A minibinder for an EfeO-type cupredoxin-like protein

The starting design is a helical minibinder of 84 residues, set against an EfeO-type cupredoxin-like domain-containing protein from Nitrospirota.

Target sequence: MSWRLFFFVLATSTLIAWPTSATPPATQVLMDSGSPYYVPAAVTVTAGGAIRWENPTPTHHTVTHDACLEETGRCAFDSGAVEPGGAYTIPSLPPGRYPYQCRIHPIMRGMIIVTESPLLPSQT

Starting binder: MSIEKWRREMKKIFKNISGKSLLKRFEEFVGELYKEYGGELTKEDAEEIKEFLKNELGIDPKNIPEEEAKELLRFIIKEFLKNR

From binder helix 1, E9 forms a salt bridge with target R103, and I13 makes a backbone hydrogen bond with target A81. The following loop lies along target D78 to A81. From helix 4, E68, E71, L72 and F75 cover target T59, H60, P84, I104 and H105. All structures and binding changes here come from computational modelling of the interfaces, with nothing measured. Substitutions are made in the binder, always on the best design so far, called the parent sequence.

The first design, E68D, shortens a glutamate resting on target H60 and P84. The result is a large predicted loss. No reliable pose emerges, so the cause is uncertain, and the parent sequence stays.

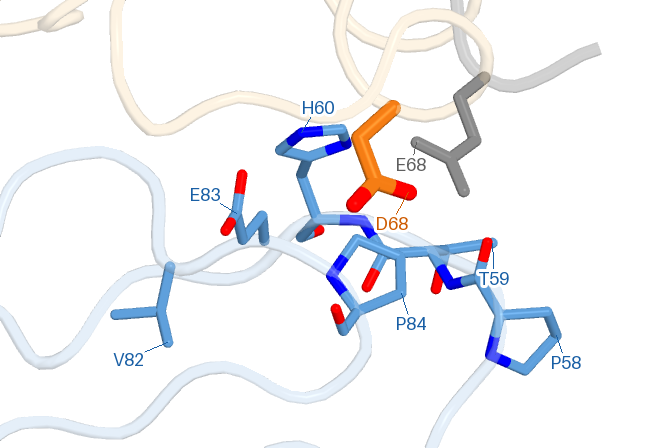
E68D overlaid on the parent pose, with the old side chain gray, the new one orange, and target residues including H60 and P84 blue. Each close-up shows one of several predicted models, with close polar atoms joined by dashes; the text counts only contacts that most of the models share.

I13A/E71I/F75Y alters an isoleucine lying against target R103 and I104, a glutamate hydrogen-bonded to target H105, and a phenylalanine on target I104. Predicted binding is much weaker, and the binder cannot be placed with confidence. Isoleucine's inability to hydrogen-bond to the histidine may contribute.

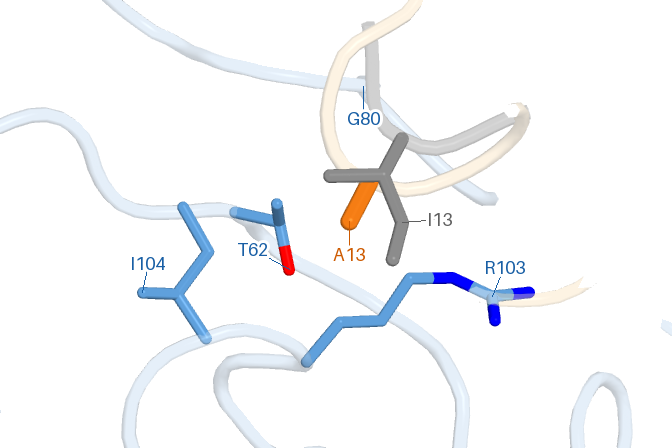
I13A near target G80, R103 and I104.

N16F/E68M/E71F replaces an asparagine bonded to the backbone of target S79 and the glutamates facing target H60 and H105. It underperforms badly in silico, with no settled pose. These polar sites may be poorly served by hydrophobic groups.

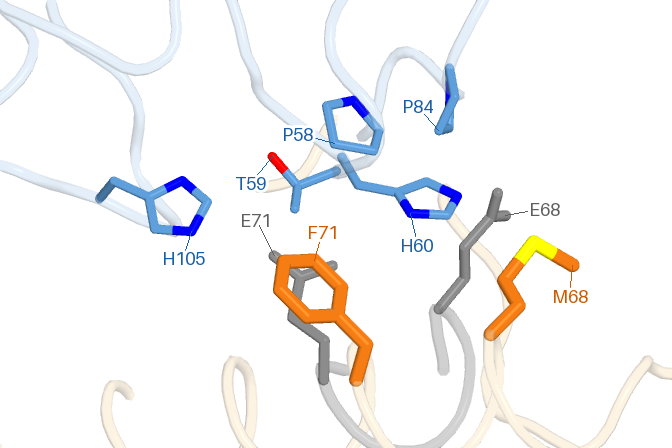
E68M and E71F overlaid on the parent pose, near target T59, H60 and H105.

E9Y/L72T/F75Y changes the partners of target R103, H60 and I104, respectively. It is predicted to destabilize the complex greatly. The geometry is unresolved, though losing the charge opposite the arginine is one plausible cost.

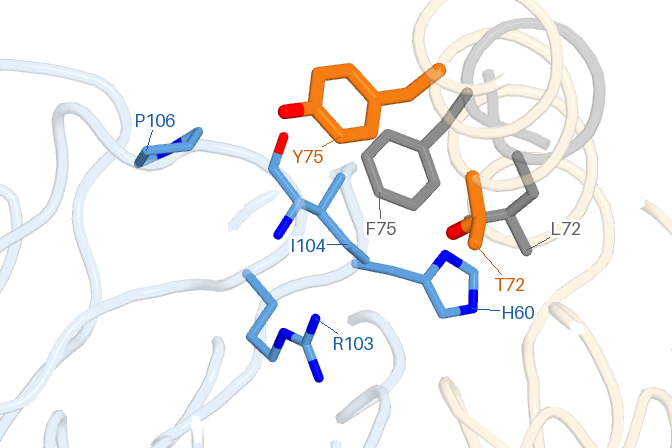
F75Y and L72T overlaid on the parent pose, near target H60 and I104.

In K12T/F14L/E71Y, the original lysine grazes target G80 and R103, the phenylalanine brushes target A81 and I104, and the glutamate bonds to target H105. A large predicted loss follows. There is no dependable pose, and no single substitution can be blamed.

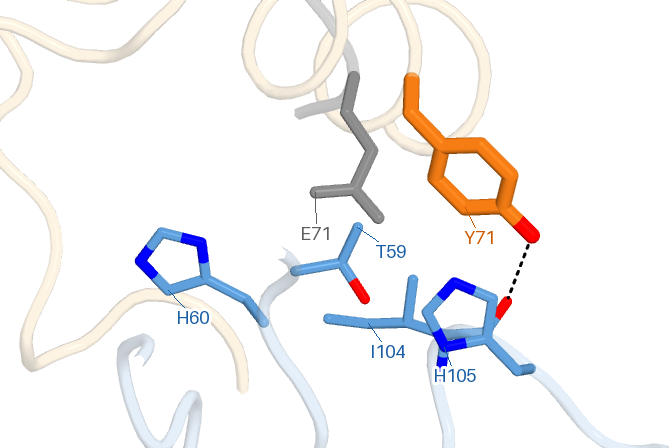
E71Y near target T59 and H105.

E68F puts an aromatic ring where glutamate meets target H60 and P84. Predicted binding is far weaker, with no clear docking arrangement. Since the smaller aspartate also fares poorly on this parent sequence, bulk alone seems an incomplete explanation.

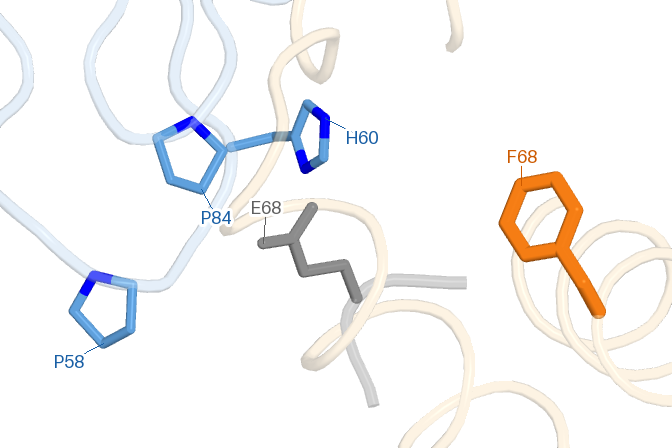
E68F overlaid on the parent pose, near target P58, H60 and P84.

E9S removes the carboxylate paired with target R103. This design underperforms in silico. Serine hardly reaches the arginine, which suggests that glutamate's length and charge are useful here.

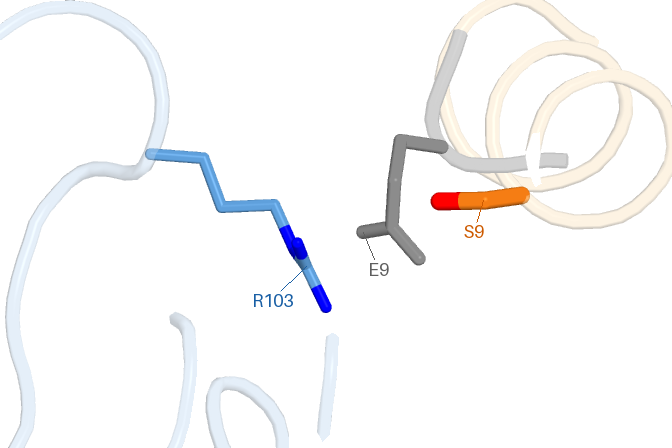
E9S beside target R103.

I13N/E68L/L72F changes the isoleucine against target R103 and I104, along with the glutamate and leucine on target H60. The predicted loss is large, and no trustworthy pose is found. A polar amide may suit the isoleucine's site poorly, but its effect is not isolated.

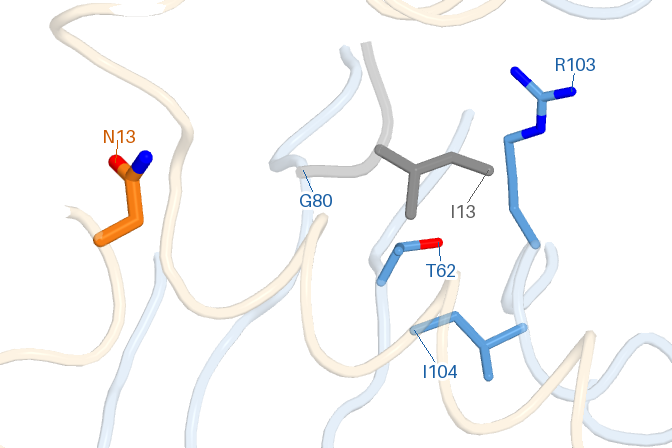
I13N overlaid on the parent pose, near target G80, R103 and I104.

K12R/E27N/E68D replaces the lysine skimming target G80 and R103, a helix 2 glutamate without a lasting target contact, and the glutamate on target H60 and P84. It gives a predicted gain and becomes the parent sequence.

Binder R12 now forms a salt bridge with target D78, although it also approaches the like-charged target R103. Binder D68 sits against target T59 and H60, hydrogen-bonding to both the backbone and side chain of that histidine. The surrounding fit shifts too: binder I13 trades target I104 for G80, binder I17 trades target A81 for H60, binder F14 settles on target A81, and binder E71 leaves target T59. Because E68D alone is a predicted loss, its value apparently depends on one or both companions. Perhaps the new salt bridge seats the binder where the shorter acid fits.

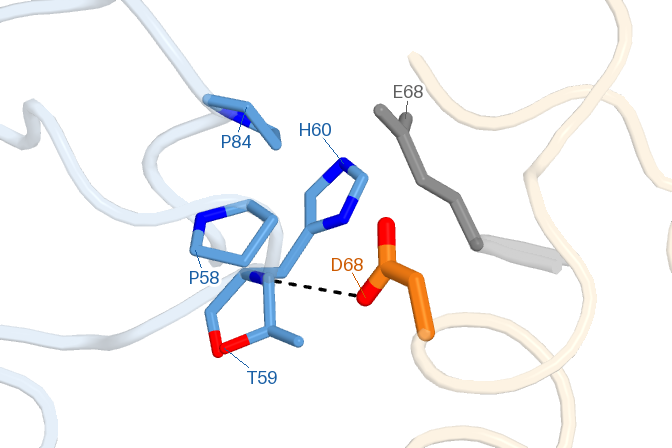
E68D near target T59, H60 and P84.

F14L exchanges the ring now resting on target A81 for a smaller, branched side chain. It is predicted to destabilize the complex severely, leaving the pose uncertain. The ring may support both this contact and the binder's own fold.

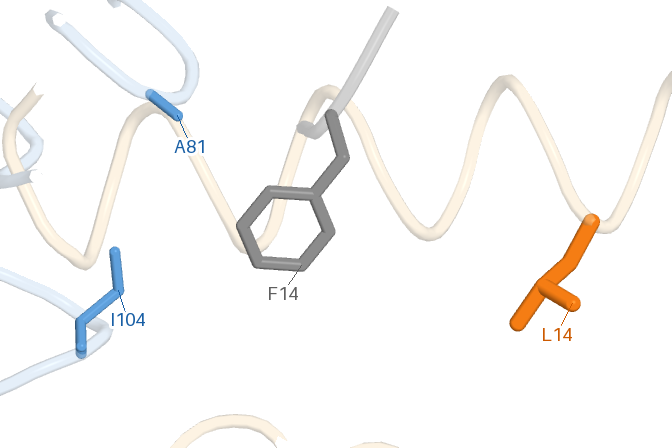
F14L overlaid on the parent pose, near target A81 and I104.

R12K/P61V/D68E reverts the partners of target D78 and H60 and replaces a loop proline that has no persistent target contact. Predicted binding is much weaker. Lysine makes no bridge to target D78, glutamate misses the backbone of target H60 despite touching target P84, and binder I13 comes off target G80. Either lost polar interaction could matter.

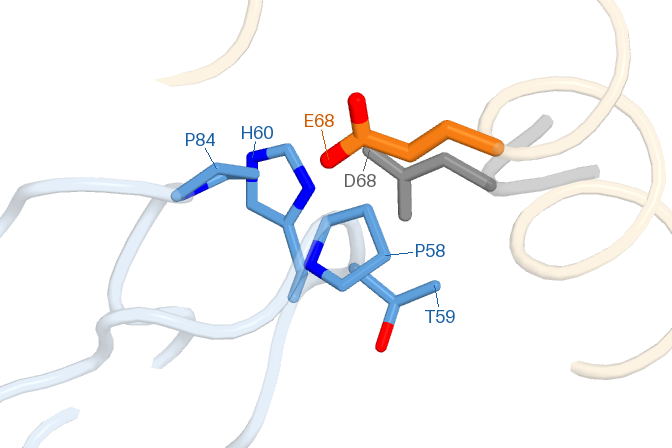
D68E from the triple substitution, near target T59, H60 and P84.

D68E alone lengthens the acid that lies against target T59 and bonds to target H60. It brings a large predicted loss, so aspartate is preferred in this background. Glutamate keeps the same local contacts, but packing is lost between binder I13 and target G80, and between binder E71 and target H105. The extra methylene may nudge the binder out of position.

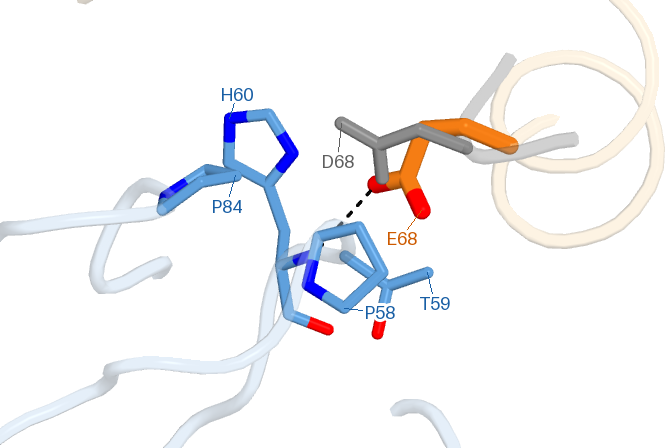
D68E near target P58, T59 and H60.

E71D shortens the acid that touches and hydrogen-bonds to target H105. This design outperforms the parent sequence in silico and takes its place. Aspartate makes the same contacts, so they do not explain the gain. One possibility is that a less flexible side chain gives up less freedom on binding.

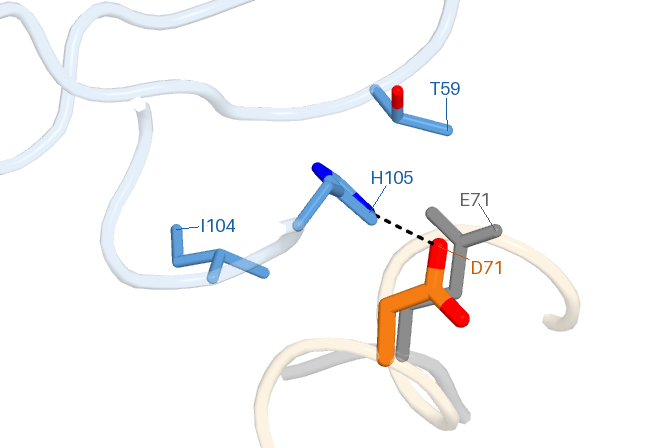
E71D near target T59, I104 and H105.

I17A trims the loop isoleucine that leans on target H60. Predicted binding falls sharply, and no convincing pose remains. Alanine probably offers too little surface to cover the histidine.

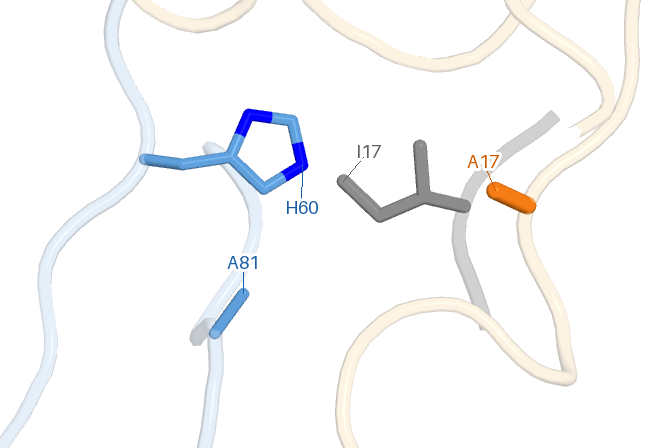
I17A overlaid on the parent pose, near target H60 and A81.

E9D/F14W/F75I changes the acid paired with target R103, the ring on target A81, and the ring on target R103 and I104. It underperforms by a wide margin in silico. Without a reliable pose, shorter reach, crowding and lost aromatic packing all remain possible causes.

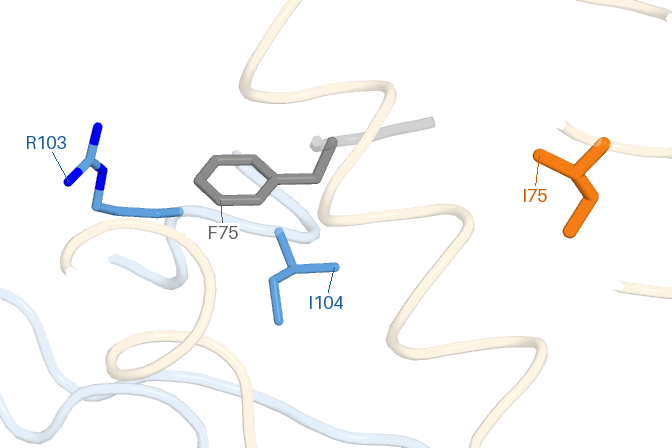
F75I overlaid on the parent pose, near target R103 and I104.

D68E, now in the presence of binder D71, again extends the acid at target T59 and H60. The outcome is a large predicted loss. Its hydrogen bonds survive, but binder L72 parts from target H60, suggesting that the longer acid is accommodated at a neighbor's expense.

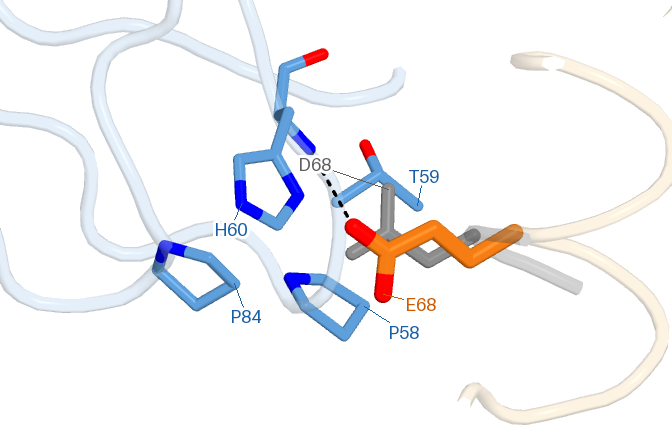
D68E beside target T59, H60 and P84.

The best design overall carries K12R/E27N/E68D/E71D. Its predicted binding is much stronger than that of the start, and its interface is modelled with confidence.

Final binder: MSIEKWRREMKRIFKNISGKSLLKRFNEFVGELYKEYGGELTKEDAEEIKEFLKNELGIDPKNIPEEDAKDLLRFIIKEFLKNR

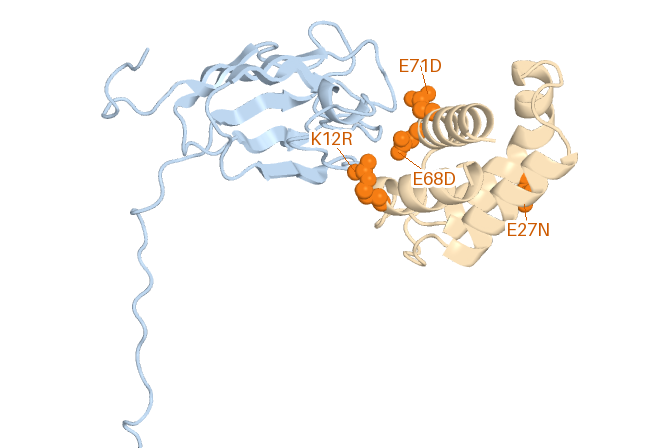
The whole final complex, with the target pale blue, the binder pale orange, and side chains that differ from the start as orange spheres.

Against these target loops, the predictions favor hydrophobic packing combined with polar side chains of well-matched length. On binder helix 4, they prefer aspartate at 71 for target H105, and aspartate at 68 for target H60 when K12R/E27N is also present. Binder R12 pairs with target D78, though its contribution is never separated from that of binder N27. Target R103 is met by binder E9 and E79, of which only E9 is tested.

The packing comes from binder I13 and F14 over target G80 and A81, binder I17 and L72 around target H60, and binder L72 and F75 on target I104. Single substitutions support keeping phenylalanine at 14 and a substantial hydrophobic side chain at 17, while the evidence for 13, 72 and 75 comes only from combined changes. The predictions disfavor shrinking 14 or 17, removing the charge at 9, placing hydrophobic groups at the acidic positions facing the histidines, and lengthening D68 once the interface has settled around it.